# Binder mutations against transcription elongation factor Spt5

Target, Spt5 from the TACK group (possibly a single domain): MVFFALRVSSGQELSAVRILKARAESLGIPVKSMVFIPRMKGYLFIEADRAHDVSRLVRGVSRVKMLQTDPISFDEIKSMIIKEPEKIVVKAGDIVKIIKGNFKGYQARVLSVVESEKGVTLNLELVGLGKPWEIRLPLEHVRLAESKEVEE

Starting binder: MEELYTLLVGILYFDEDGELEYEILKTIPNVTDEELDEAQEEAIEELKENGDGMRVIFIMLDNELILIRVAFPNQ

Here is the predicted structure of the unmutated complex.
């Protein structure tokens, strides 16, 4: 199985599947399957034999771009799913990226860190929403995106 | 490490509101990492006579949906 990575609009991955399937049929472009990874928003993987066919498939399609011409194996796709977040130590003020749950793909600022014998839980403020959305997630649901020291 | 996947195999379509709809036709539990590629192929082959709908495999690990593969009609 050989795949080619596409960049698509975050949250529209399955809509892109519909559009690209119809386009492949209309143009007679051989596409075997499409793979979407729910934890990895904004990406779609096209199973096809040739990069050129995938390039033709996406040419002129709004908000869909071929990321690279180098093929990706299914084993590489599996490693993207199974790869654990980097070990991180986070503190108040750090910026993290949410990697699991309903807010997967969003960034958040760490408000506080709550440690217990059952694990580490973070109080977070979502970034970029125009208002302070506070959520609470386990440490395992985030990864460090940017470490900020106390600002002066 | 032994990763054990569950494959939910079925058909996929979008309703009039553009919402994702699916029907699960077969469940394949306890699939190992080494078996995963072959298990997908076999499942898609068994579904080849279900009309013109998109074939779908939902791959679950630890009760979490981790991958969706949409296979196009065979021939």
């Amino acid at each position: 199985m050989v795949f080619f990575a596409l960049r698509v609009s975050s949250g529209q991955e399955l809509s892109a599947v519909r559009i690209l399937k119809a386009r492949a049929e209309s143009l007679g472009i051989p596409v075997k399957s499409m793979v979407f990874i729910p934890r990895m928003k904004g990406y779609l993987f096209i199973e096809a034999d040739r990069a050129h066919d995938v390039s033709r498939l996406v040419r002129g399609v709004s908000r869909v771009k071929m990321l690279q011409t180098d093929p990706i194996s299914f084993d590489e796709i599996k490693s993207m799913i199974i790869k654990e977040p980097e070990k991180i130590v986070v503190k108040a003020g750090d910026i993290v990226k949410i990697i699991k749950g309903n807010f997967k793909g969003y960034q958040a600022r760490v408000l506080s860190v709550v440690e217990s014998e059952k694990g580490v839980t973070l109080n977070l403020e979502l970034v970029g929403l125009g208002k302070p959305w506070e959520i609470r997630l386990p440490l395992e649901h985030v990864r460090l995106a940017e470490s900020k020291e106390v600002e002066e | 490490m032994e990763e054990l996947y569950t494959l939910l195999v079925g058909i996929l379509y979008f309703d009039e509101d553009g919402e994702l709809e699916y029907e699960i036709l077969k469940t394949i539990p306890n699939v190992t990492d080494e078996e995963l590629d072959e298990a997908q192929e076999e499942a898609i082959e068994e579904l080849k006579e279900n009309g013109d709908g998109m074939r779908v495999i939902f791959i679950m690990l630890d009760n979490e949906l981790i991958l969706i593969r949409v296979a196009f009609p065979n021939q």

All structures and binding outcomes here are computed predictions, not assay measurements.

## Round 1: D33T + F72K

Would you expect D33T + F72K to loosen the binder's hold?

Prediction: Yes, it loosens. In the binder's first helix, Thr33 trades a salt bridge with target Lys78 for contact with Ile82. Loop residue Phe72 rests against target Lys21, Val31 and Met34, whereas Lys72 only grazes Val31 and Lys32. Either loss could matter.

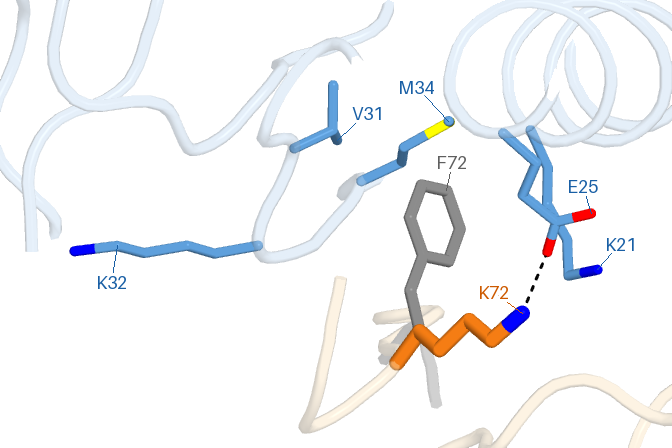
F72K near target Lys21, Val31 and Met34, with the old side chain gray, the new orange and target residues blue. These views use one predicted model apiece and draw its polar contacts as dashes; some don't hold up in repeat predictions, and the text doesn't count them.

## Round 2: I68E + F72Y

Does I68E + F72Y strengthen or weaken the complex?

Prediction: It weakens it greatly. Tyr72 preserves phenylalanine's contacts. Glu68, on the binder's fourth strand, keeps the backbone hydrogen bond with target Phe36 but loses side-chain packing against Phe36 and Pro38. A charge on this nonpolar surface is the likelier culprit.

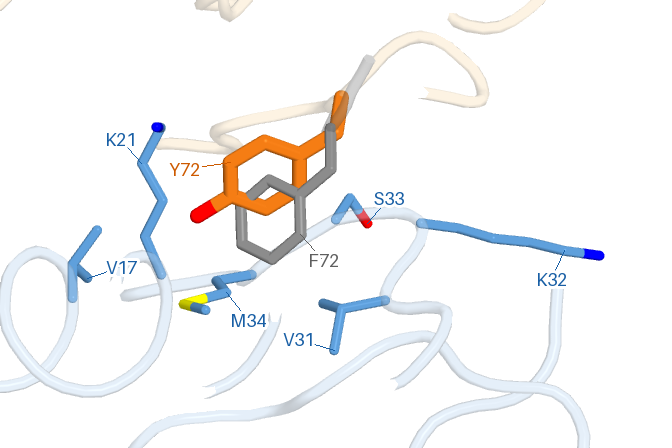
F72Y near target Lys21, Val31 and Met34.

## Round 3: L36E + F72E

Would L36E + F72E leave the binder binding any differently?

Prediction: Yes, more weakly. Helix residue 36 exchanges contact with target Phe74 for a salt bridge with Lys78, while Glu72 loses target Val31 and Met34. The new charge pair apparently cannot repay the lost hydrophobic contacts.

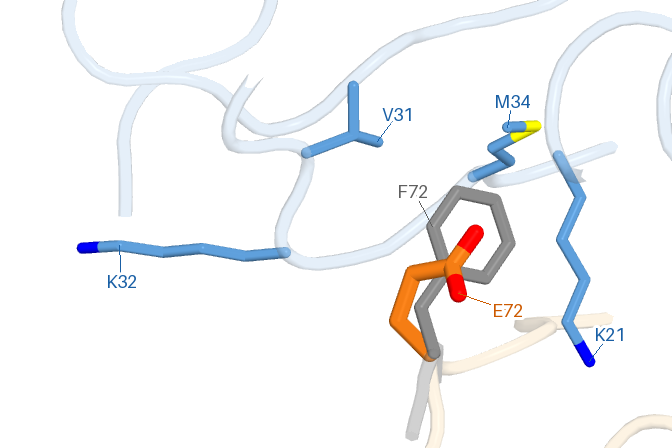
F72E near target Lys21, Val31 and Met34.

## Round 4: D37E + I66V

Does the D37E + I66V variant bind less or more avidly?

Prediction: More avidly. The longer Glu37, in the first helix, keeps target Met1 and also reaches Phe74, though it remains near the like-charged Asp75. Strand residue Val66 still meets target Ile81. The added reach may help, but neither mutation is tested alone. Both enter the working design.

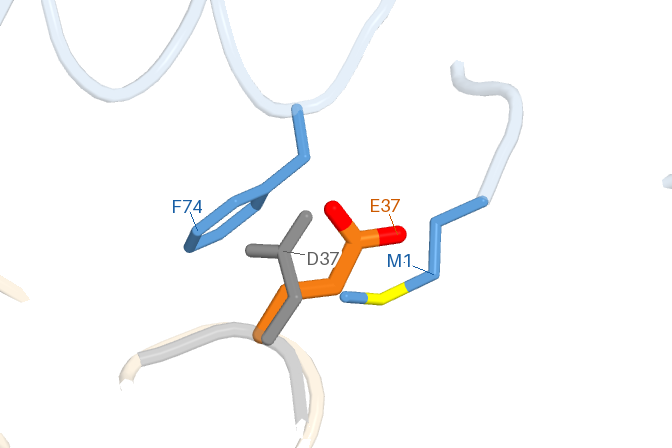
D37E near target Met1 and Phe74, with the old binder laid onto the new pose.

## Round 5: Y5F + L20I

Does Y5F + L20I reduce affinity?

Prediction: No, affinity seems steady. Binder Tyr5 and Leu20 only brush target Ile81 and Leu14; Phe5 settles against Ile82, and Ile20 against Leu14. These conservative swaps bring no clear benefit and are not kept.

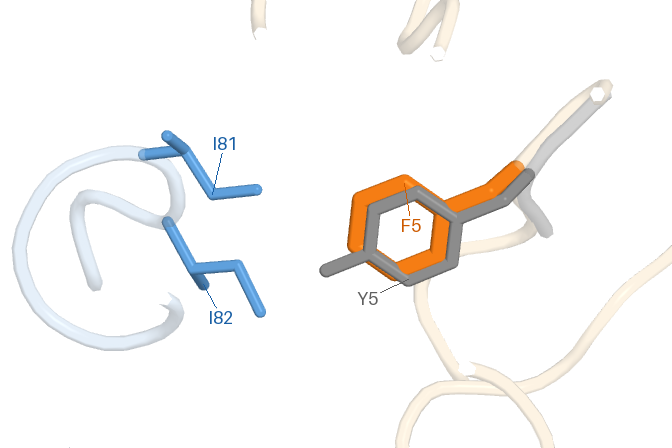
Y5F near target Ile81 and Ile82.

## Round 6: K48R + F72V

Would you expect K48R + F72V to loosen the hold?

Prediction: No, it tightens. Helix residue Lys48 has no lasting target contact, but Arg48 lies against target Lys32 and hydrogen-bonds to its backbone. Val72 gives up target Lys21 yet nestles against Val31, Lys32, Ser33 and Met34, while binder Gly53 gains a hydrogen bond to Lys21. Arginine's extra hydrogen-bond donors and valine's compact shape may both contribute. Both join the working design.

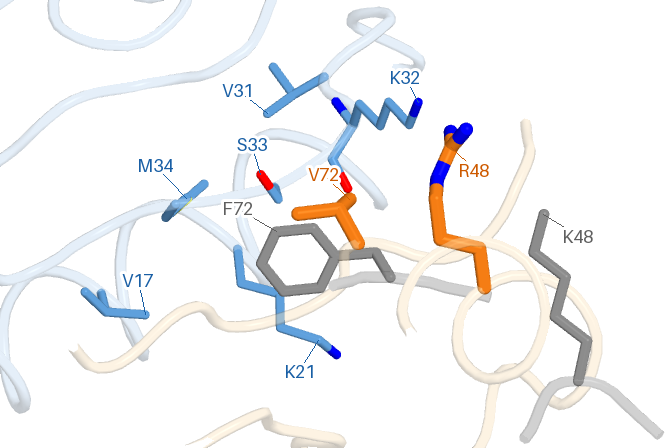
F72V and K48R near target Val31, Lys32, Ser33 and Met34.

## Round 7: V66N + Q75R

Does V66N + Q75R strengthen or weaken the complex?

Prediction: It weakens it sharply, leaving no reliable binding arrangement. Binder Val66 contacts target Ile81, whereas terminal Gln75 hardly reaches the target. Polar asparagine facing a hydrophobic partner is therefore the more plausible cause.

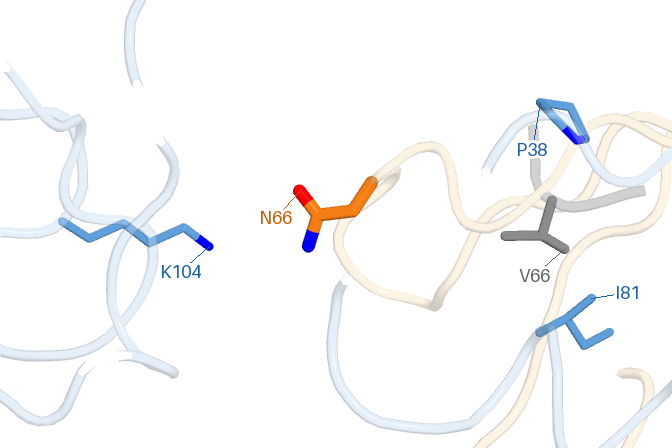
V66N near target Pro38 and Ile81, with the variant laid onto the earlier pose.

## Round 8: V66F + A71P

Would V66F + A71P bind any differently from the working design?

Prediction: Yes, more weakly. Phe66 extends beyond target Ile81 to Lys78 and Ile82, but binder Glu37 loses target Phe74. Pro71, like alanine, only skims the target. The larger ring may crowd the interface, or proline may distort the binder's strand.

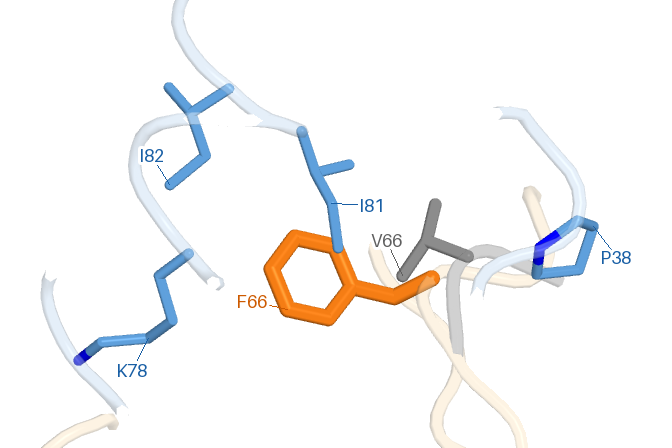
V66F near target Lys78, Ile81 and Ile82.

## Round 9: E41W + M54D

Does the E41W + M54D variant bind less or more avidly?

Prediction: Less avidly. Helix residue Trp41 retains target Met1 but forfeits glutamate's salt bridge with Lys32, which binder Arg48 also releases. Loop residue Asp54 pairs with target Lys21 but loses methionine's contact with Arg18. Disrupting the network around target Lys32 may outweigh the new bridge.

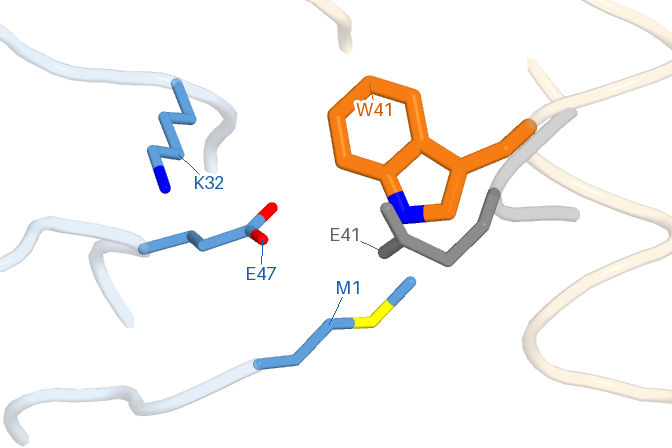
E41W near target Met1, Lys32 and Glu47.

## Round 10: L67D + Q75M

Does L67D + Q75M reduce affinity?

Prediction: Yes, affinity seems to fall steeply, and no dependable complex emerges. Binder Leu67 sits against target Val35 and Ile81, where burying aspartate would be costly. That probably matters more than changing peripheral Gln75.

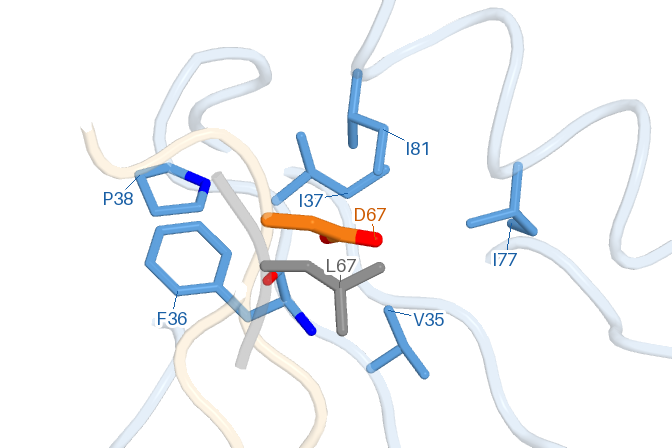
L67D near target Val35 and Ile81, with the variant laid onto the earlier pose.

## Round 11: E45R + L65V

Would you expect E45R + L65V to loosen the hold?

Prediction: No, the hold is about the same. Helix residue 45 loses its salt bridge with target Lys32, and the shorter strand residue Val65 scarcely reaches target Pro38. Both contacts seem dispensable, but neither mutation is kept.

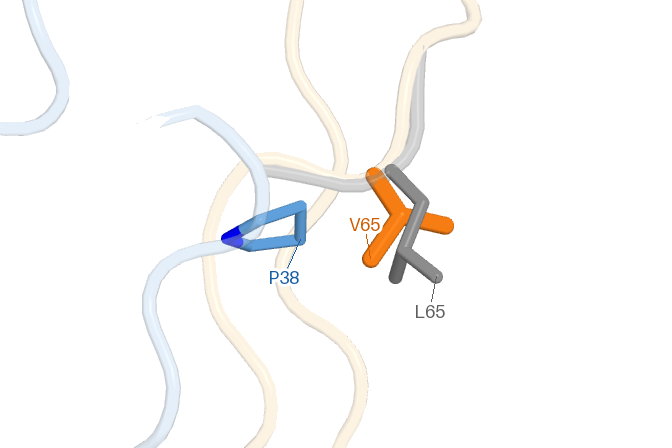
L65V near target Pro38.

## Round 12: L65F + V72R

Does L65F + V72R strengthen or weaken the complex?

Prediction: It weakens it considerably. Phe65 slips away from target Pro38, a loss tolerated with valine. Arg72 keeps its backbone bond to target Lys32 but loses all of valine's packing, and binder Arg48 and Gly53 lose their hydrogen bonds. Position 72 again appears unsuited to charge.

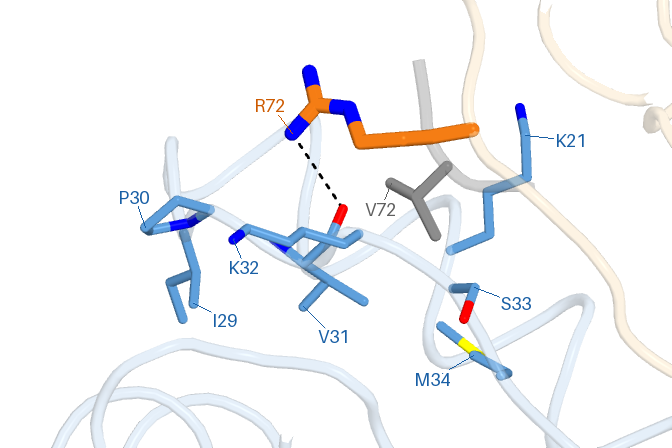
V72R near target Val31, Lys32, Ser33 and Met34.

## Round 13: R48E + L65M

Would R48E + L65M bind any differently from the working design?

Prediction: Yes, more weakly. Met65 makes little contact with target Pro38. Glu48 abandons target Lys32 despite their opposite charges. Glutamate cannot donate arginine's hydrogen bond to the backbone, which may explain the decline.

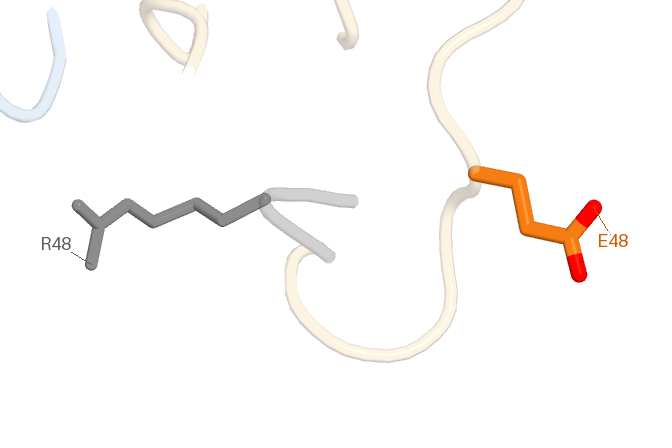
R48E, with the old binder laid onto the new pose and no target residue close enough to draw.

## Round 14: E41Y + V70T

Does the E41Y + V70T variant bind less or more avidly?

Prediction: Far less avidly. Tyr41 loses target Met1 and Lys32, and, as with Trp41, binder Arg48 disengages. Strand residue Thr70 keeps valine's contact with target Val17 and backbone bond with Met34, though its hydroxyl may suit that nonpolar spot poorly. Either mutation could contribute.

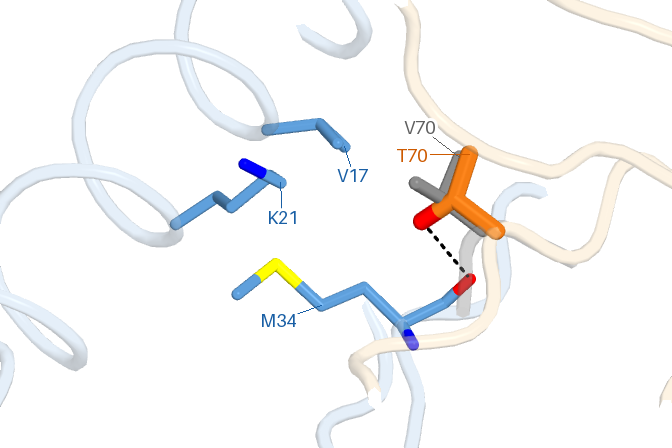
V70T near target Val17, Lys21 and Met34.

## Round 15: R69G + V70I

Does R69G + V70I reduce affinity?

Prediction: Yes, affinity seems to drop heavily. Gly69 removes arginine's salt bridge with target Glu47, hydrogen bond to Ser33 and packing against Val35. Ile70 retains target Val17 but loses the backbone bond with Met34. Flexible glycine beside a bulkier neighbour may unsettle the strand pairing.

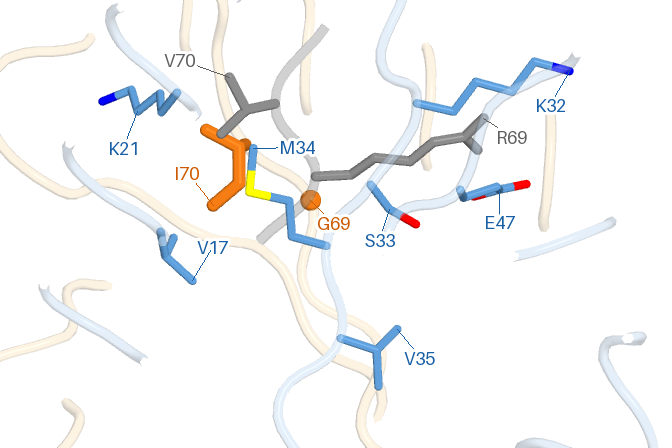
V70I and R69G near target Val17, Ser33, Met34, Val35 and Glu47.

## Round 16: R48F + L67F

Would you expect R48F + L67F to loosen the hold?

Prediction: Yes, it loosens greatly. The binder shifts: Phe48 leaves target Lys32 for a patch including Met1, Phe3 and Phe74, while Phe67 trades target Val35 for Ile37. Binder Asp33 and Leu36 lose target Lys78 and Phe74, respectively. The rings find new contacts, apparently at the expense of the original fit.

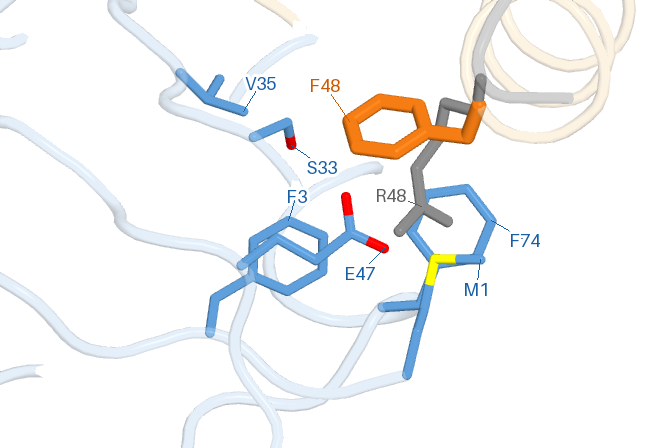
R48F near target Met1, Phe3 and Phe74, with the old binder laid onto the new pose.

## The resulting design

The best design carries D37E + K48R + I66V + F72V. It is predicted to bind more strongly than the starting binder, with a confidently modelled interface.

Final sequence: MEELYTLLVGILYFDEDGELEYEILKTIPNVTDEELEEAQEEAIEELRENGDGMRVIFIMLDNELVLIRVAVPNQ

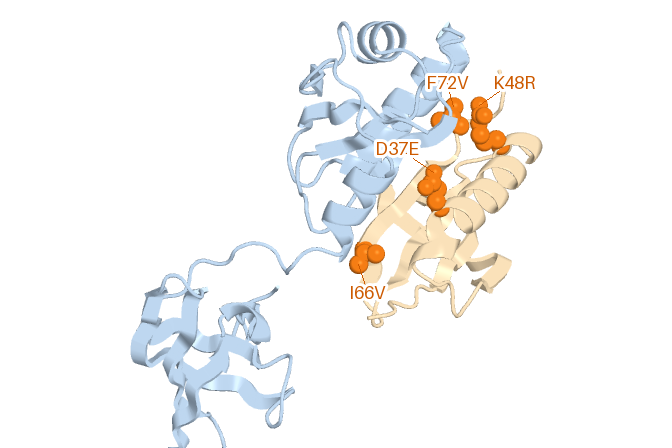
The final complex, with the target pale blue, the binder pale orange and mutated side chains as orange spheres.

## What this target wants

Because mutations come in pairs, individual preferences remain inferences. The predictions favor a binder strand and adjoining loop whose residues 68, 70 and 72 form backbone hydrogen bonds with target Phe36, Met34 and Lys32. Modest hydrophobic side chains suit this stretch: Val66 against target Ile81, Leu67 against Val35 and Ile81, Ile68 against Leu14, Val70 against Val17, and Val72 against Val31 and Met34. Among them, binder Arg69 reaches target Ser33 and Glu47.

On the binder's helix, the predictions favor Glu41 and Arg48 around target Lys32, Leu36 and Glu37 against Phe74, and Asp33 paired with Lys78. Binder positions 5, 20, 45 and 65 appear more forgiving.

They disfavor charge at binder positions 67, 68 and 72, polar side chains at 66 and possibly 70, glycine at 69, and aromatic rings at 41, 48, 66 and 67. Trading established packing for a new salt bridge brings no predicted gain here.